A nanobody against a CheW-like protein from Priestia koreensis

An arginine stands out on this site, its positive charge set beside a largely nonpolar stretch of phenylalanine, prolines and methionines. It belongs to the target, a CheW-like domain-containing protein from Priestia koreensis. All structures and binding effects here come from computation, not measurement.

Target sequence: MLVNKSVIVKVGEEEFAIQVDYVISIERMQPYRRFPGPEGLLKGMMQVRGEVIPIMSLANYFGERHDKEEQEQRIVVIEYHHKVIGVIVDEATDVVTIEPTNVQKIQEMETVKLGERMIILLDVPSIINKAILS

Starting nanobody: QVQLVESGGGLVQAGGSLRLSCAASGIISSIVVMGWYRQAPGKERELVAGIIIDFGSTYYADSVKGRFTISRDNAKNTVYLQMNSLKPEDTAVYYCAAKLRTSIDTDYWGQGTQVTVSS

Computed backbone of the complex, before any changes:
């Protein structure tokens, strides 16, 4: 049986699960070079552990607002098919195991209920592909 | 060691269009962003537009949004700046720039190409 561990992150009032297989690191917010006119999902570039990577706001992707001041935010560095991106979140709270059989689809999003928490499973391939198109 | 060569500048009447090209050569696999900057006489060099190579995502200065379009040839190491609805205030030397994966603080620059927009 394949056990899926995920990092739980918070953006505003919403919780998201990011499969650890996609996660390179979790970093504290640091200064980054911002793009002018944030029309796309990508906000700028940050140098993380010697590599310059693009940074995106998960809040912007879902149309949410951040609850935390920027200096209190976290960067979750994810990778898919050799594309690396840093994702801005308000918090990275815990690591949980999500059984595939507990996943249900609500409003075109895969979700799981853990106790009273409704957690949205982040579709990393789609996010990275949409960042490419933005 | 990246070399950038711009072309396509010139004189154009207000309301006209120009297309700039920037060809990159050398160790191009380390380029993460290519873009265009401009510098008018007596002014600081300013960002115009950029494209993130691996993602294709683009960004623009407010002063050029809706008028300028940055793009790249998928098969080549060339980026373009399509400049439409040109205004006299767009008059400047336009520089191609590249940012490498290894340093956020260092850019490589082309020699620049003059764009002059007459009223």
């Amino acid at each position: 049986m394949l056990v899926n561990k995920s990092v739980i992150v918070k953006v505003g009032e919403e919780e998201f699960a990011i499969q650890v297989d996609y996660v390179i690191s979790i970093e504290r917010m640091q200064p980054y070079r911002r793009f002018p006119g944030p029309e796309g999902l990508l906000k700028g570039m940050m140098q993380v552990r010697g590599e310059v990577i693009p940074i995106m706001s998960l809040a912007n992707y879902f149309g949410e607002r951040h609850d935390k001041e920027e200096q209190e935010q976290r960067i979750v560095v994810i990778e898919y098919h050799h594309k690396v991106i840093g994702v801005i979140v308000d918090e990275a709270t815990d690591v949980v195991t999500i059984e595939p059989t507990n996943v249900q689809k609500i409003q075109e999003m895969e979700t799981v209920k853990l106790g009273e928490r409704m957690i949205i499973l982040l579709d990393v391939p789609s996010i990275i592909n949409k960042a490419i198109l933005s | 060691q990246v070399q950038l060569v711009e072309s396509g500048g010139g004189l154009v009447q207000a309301g006209g269009s120009l297309r700039l090209s920037c060809a990159a050569s050398g160790i191009i696999s380390s380029i993460v962003v290519m873009g265009w900057y401009r510098q008018a006489p007596g002014k600081e060099r300013e960002l115009v537009a950029g494209i993130i190579i691996d993602f294709g995502s683009t960004y623009y200065a407010d002063s050029v949004k809706g008028r300028f379009t940055i793009s790249r040839d998928n098969a080549k190491n060339t980026v373009y700046l399509q400049m439409n609805s040109l205004k006299p205030e767009d008059t400047a030397v336009y520089y191609c720039a590249a940012k490498l994966r290894t340093s956020i603080d260092t850019d490589y620059w082309g020699q620049g190409t003059q764009v002059t927009v007459s009223s």

Residues are numbered sequentially along each chain, not by an antibody scheme. Every swap is made in the nanobody, and each design is compared with the running best, initially the starting sequence.

The first design combines G56Y and D105W, and predicted binding is reduced. G56 in CDR2 only grazes target I132, while D105 in CDR3 forms a salt bridge with target R33. The variant cannot be placed reliably on the target. Either the added bulk or the lost negative charge could be responsible.

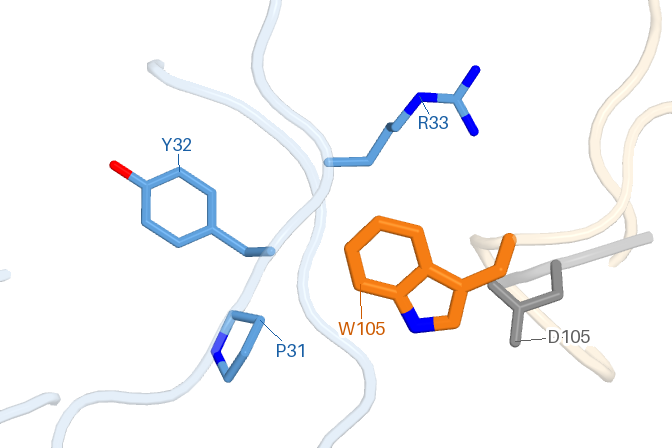
D105W beside P31, Y32 and R33, with the old side chain gray, the new one orange and target residues blue. Dashes in these pictures mark polar contacts in a single prediction; some don't hold up in repeat predictions, and the text doesn't count them.

Pairing K99R with I104V in CDR3 reduces predicted binding. K99 sits near the like charge of target R33, and I104 rests against target R33, M45, M46 and Q47. Arginine keeps the positive charge and valine offers less nonpolar surface, but the modelled complex is too uncertain to show which matters.

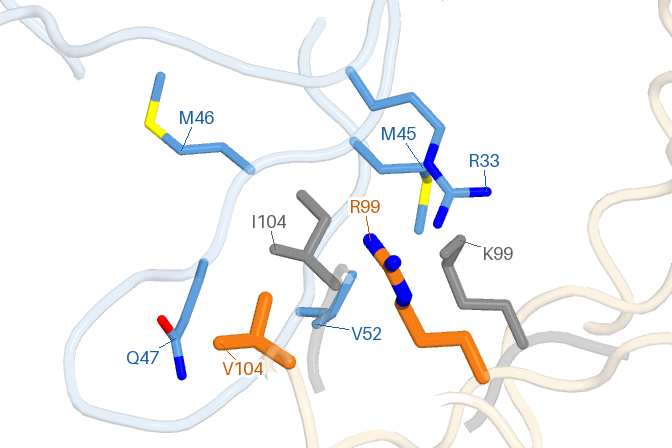
I104V and K99R with target R33, M45, M46, Q47 and V52.

With F55W and T102Y, predicted binding is reduced. F55 in CDR2 nestles among target L42, P54, K83, I85, A131 and I132, and T102 in CDR3 has a backbone hydrogen bond with target Q47. No dependable binding mode emerges, perhaps because one of the larger side chains lacks room.

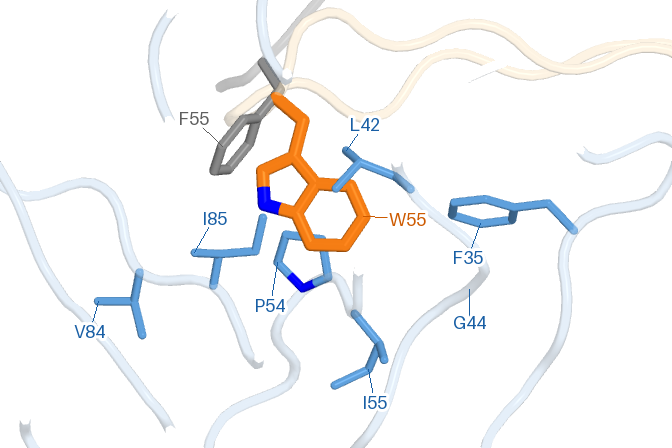
F55W laid onto the earlier pose, near target F35, L42, P54 and I85.

D105P alone reduces predicted binding and leaves the nanobody's placement uncertain. Proline cannot form the salt bridge to target R33, and it also constrains the CDR3 backbone, so the cost may lie in charge or in loop shape.

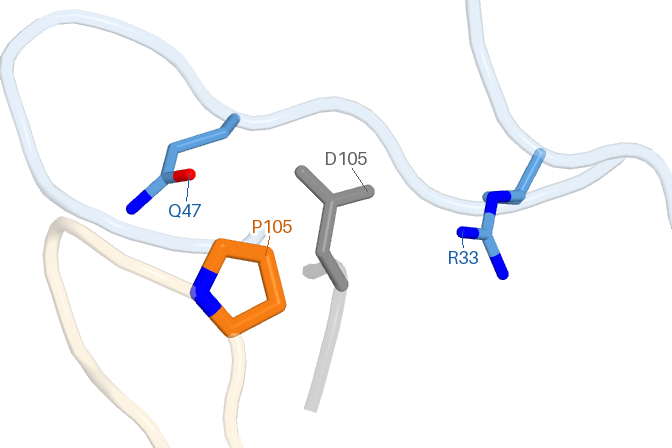
D105P laid onto the earlier pose, near target R33 and Q47.

Predicted binding is improved by Y59F in CDR2. Both rings lie against target F35 and P36, and binder I104 now also reaches target V52. The swap removes only a hydroxyl, which suggests that this nonpolar patch prefers a plain ring. This design becomes the running best.

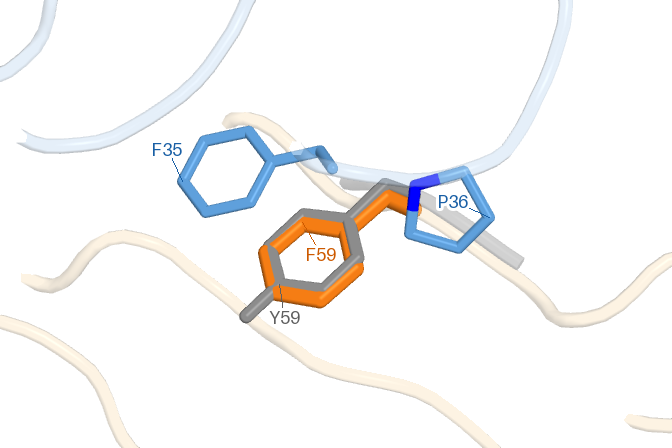
Y59F with target F35 and P36.

D54E together with F55A sharply reduces predicted binding. In the running best, binder D54 just brushes target K83 and I132, while F55 fills the neighbouring hydrophobic hollow. The variant has no reliable docked structure. Losing the ring is a plausible cause, though the longer acid may contribute.

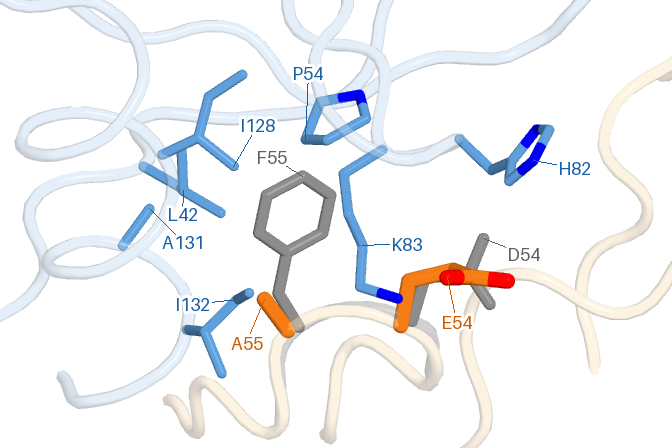
F55A and D54E laid onto the earlier pose, near target L42, P54, K83, A131 and I132.

For L100I with I104D, predicted binding is greatly reduced. L100 in CDR3 has only a glancing contact with target V52, whereas I104 meets target R33, M45, M46, Q47 and V52. The new contacts cannot be determined, but burying an acid against methionines would probably be costly, even with an arginine nearby.

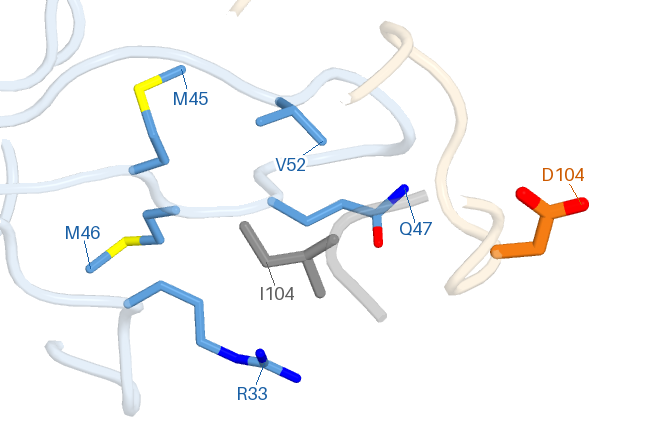
I104D laid onto the earlier pose, with target R33, M45, M46, Q47 and V52.

T102S leaves predicted binding essentially unchanged. Serine keeps the backbone hydrogen bond with target Q47, so threonine's extra methyl group seems to add little. The running best retains T102.

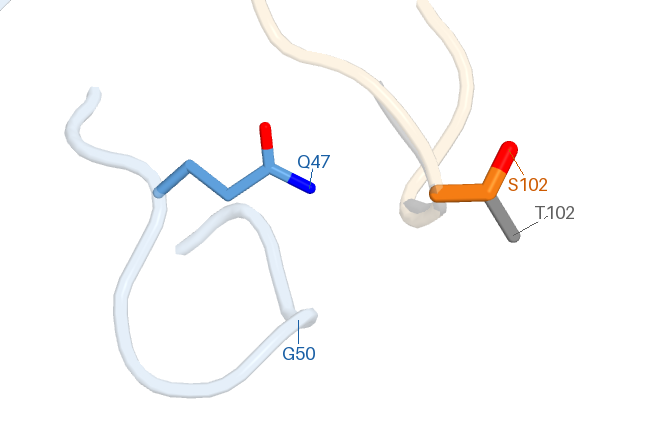
T102S with target Q47 and G50.

Combining V32A and L100V reduces predicted binding by a wide margin. V32 in CDR1 covers target M45 and V52, and L100 skims that same valine. Shortening both may leave this patch poorly covered, although the variant's position is unresolved and neither swap can be blamed individually.

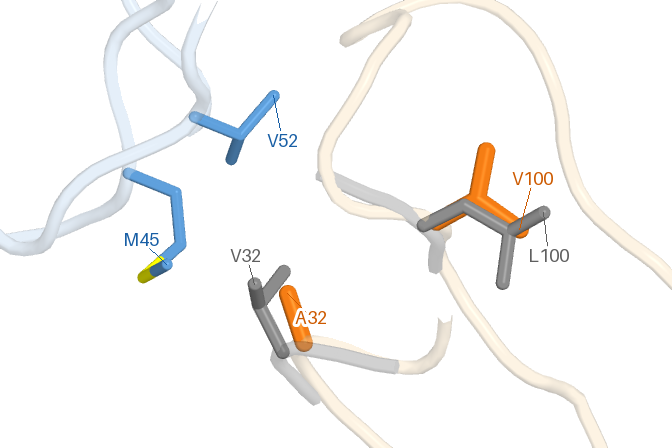
V32A and L100V with target M45 and V52.

The design carrying M34I and D107E shows improved predicted binding. Neither position 34 in CDR1 nor position 107 in CDR3 touches the target consistently, before or after, so the contacts do not explain the gain. Both swaps pass into the running best.

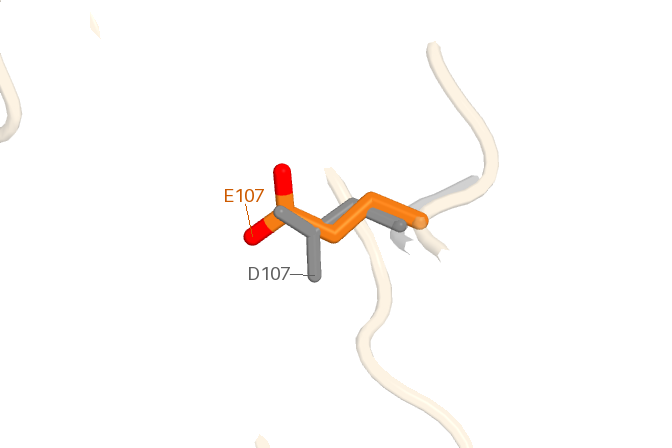
D107E, with no target residue close enough to be drawn.

When F55S is joined by R101Y, predicted binding is strongly reduced. The first swap takes the ring out of the hydrophobic hollow. The second removes a CDR3 arginine that lies along target E51 and forms a salt bridge with it, while its backbone bonds to that of target V52. With no trustworthy model of the complex, the two losses cannot be separated.

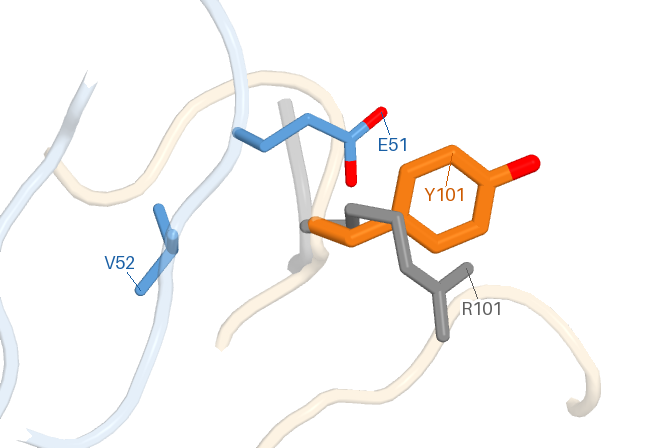
R101Y laid onto the earlier pose, near target E51 and V52.

K99I greatly improves predicted binding. Lysine held a positive charge close to target R33, whereas isoleucine settles against that residue. Binder E107 now meets R33 too, and binder I52 gains contact with target M45, while the D105 salt bridge disappears. Replacing repulsion with nonpolar contact apparently outweighs that loss, and this design becomes the running best.

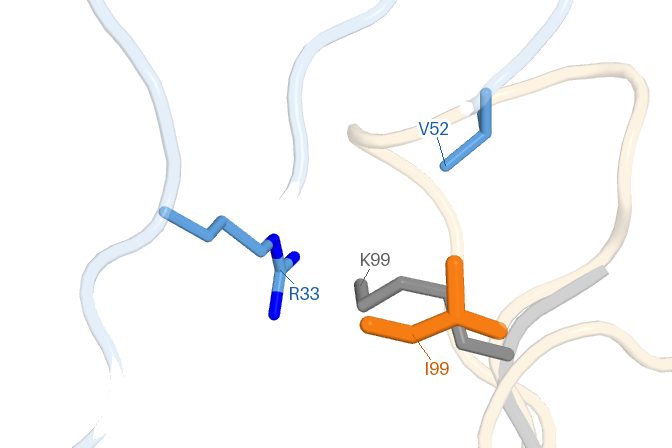
K99I with target R33 and V52.

After F59S, predicted binding is markedly reduced. Serine still touches target F35 and P36, but offers much less surface than a ring. Framework residues A61 and D62 also lose their contacts with target P36 and P38, respectively, suggesting that the ring helps seat this edge of the nanobody.

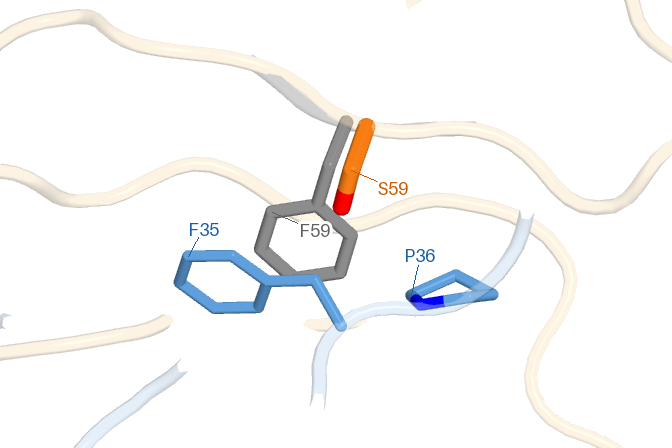
F59S with target F35 and P36.

On its own, F55A greatly reduces predicted binding. Phenylalanine contacts target P54, K83, I85, A131 and I132, but alanine reaches only I132. Binder I52 picks up target L42, while binder D62 loses target P38. The isolated swap indicates that filling the hollow matters, consistent with the earlier paired designs that removed this ring.

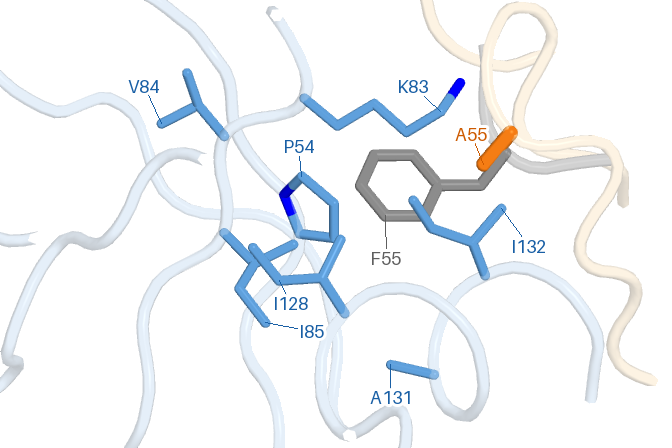
F55A with target P54, K83, I85, A131 and I132.

Predicted binding is much reduced with R101E. Arginine lay along target E51 and made a backbone hydrogen bond to target V52, whereas glutamate only skims these residues and target Q47 and G50. Binder T58 gains a backbone bond to target S134, and binder D62 loses target P38. Repulsion from E51 probably loosens the loop.

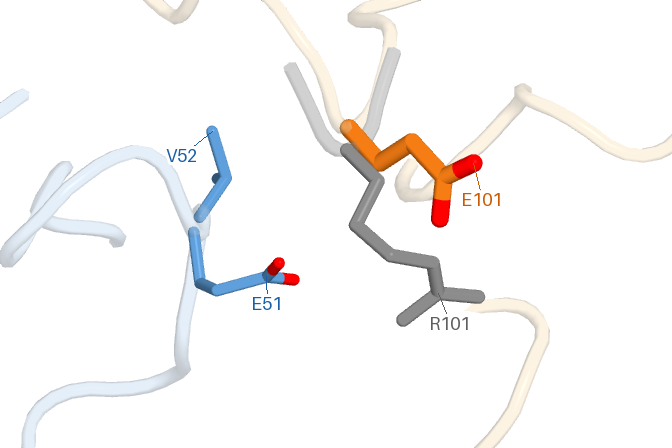
R101E with target E51 and V52.

The best design overall carries M34I, Y59F, K99I and D107E. Its modelled interface is confident, and its predicted binding is greatly improved over the start.

Final nanobody: QVQLVESGGGLVQAGGSLRLSCAASGIISSIVVIGWYRQAPGKERELVAGIIIDFGSTFYADSVKGRFTISRDNAKNTVYLQMNSLKPEDTAVYYCAAILRTSIDTEYWGQGTQVTVSS

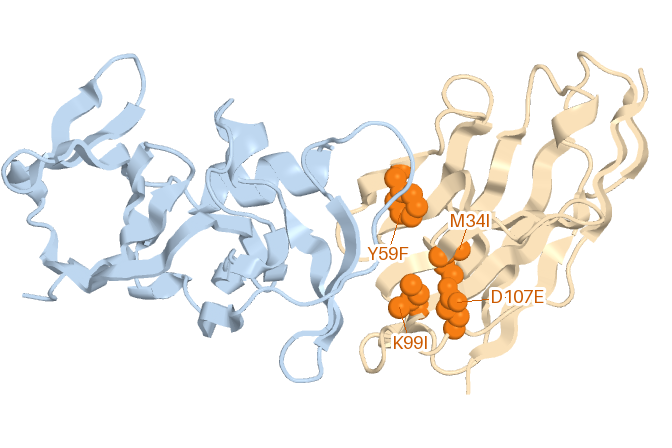
The final complex, with the target pale blue, the nanobody pale orange and the changed side chains as orange spheres.

The predictions favor a binder that covers this target's nonpolar patches and complements its charges. Phenylalanine suits binder position 55, in the hollow around target P54, I85 and I132, and position 59, against target F35 and P36. Beside target R33 they favor isoleucine at 99, with E107 supplying a salt bridge in the final model, though that swap was tested only alongside M34I. Arginine at 101 suits target E51, and either threonine or serine serves at 102. Binder V32 and I104 appear worth keeping over target V52 and M45, although the evidence comes from paired swaps. The predictions argue against a positive charge at 99, an acid at 101, small side chains at 55 or 59 and, on the one background tested, proline at 105.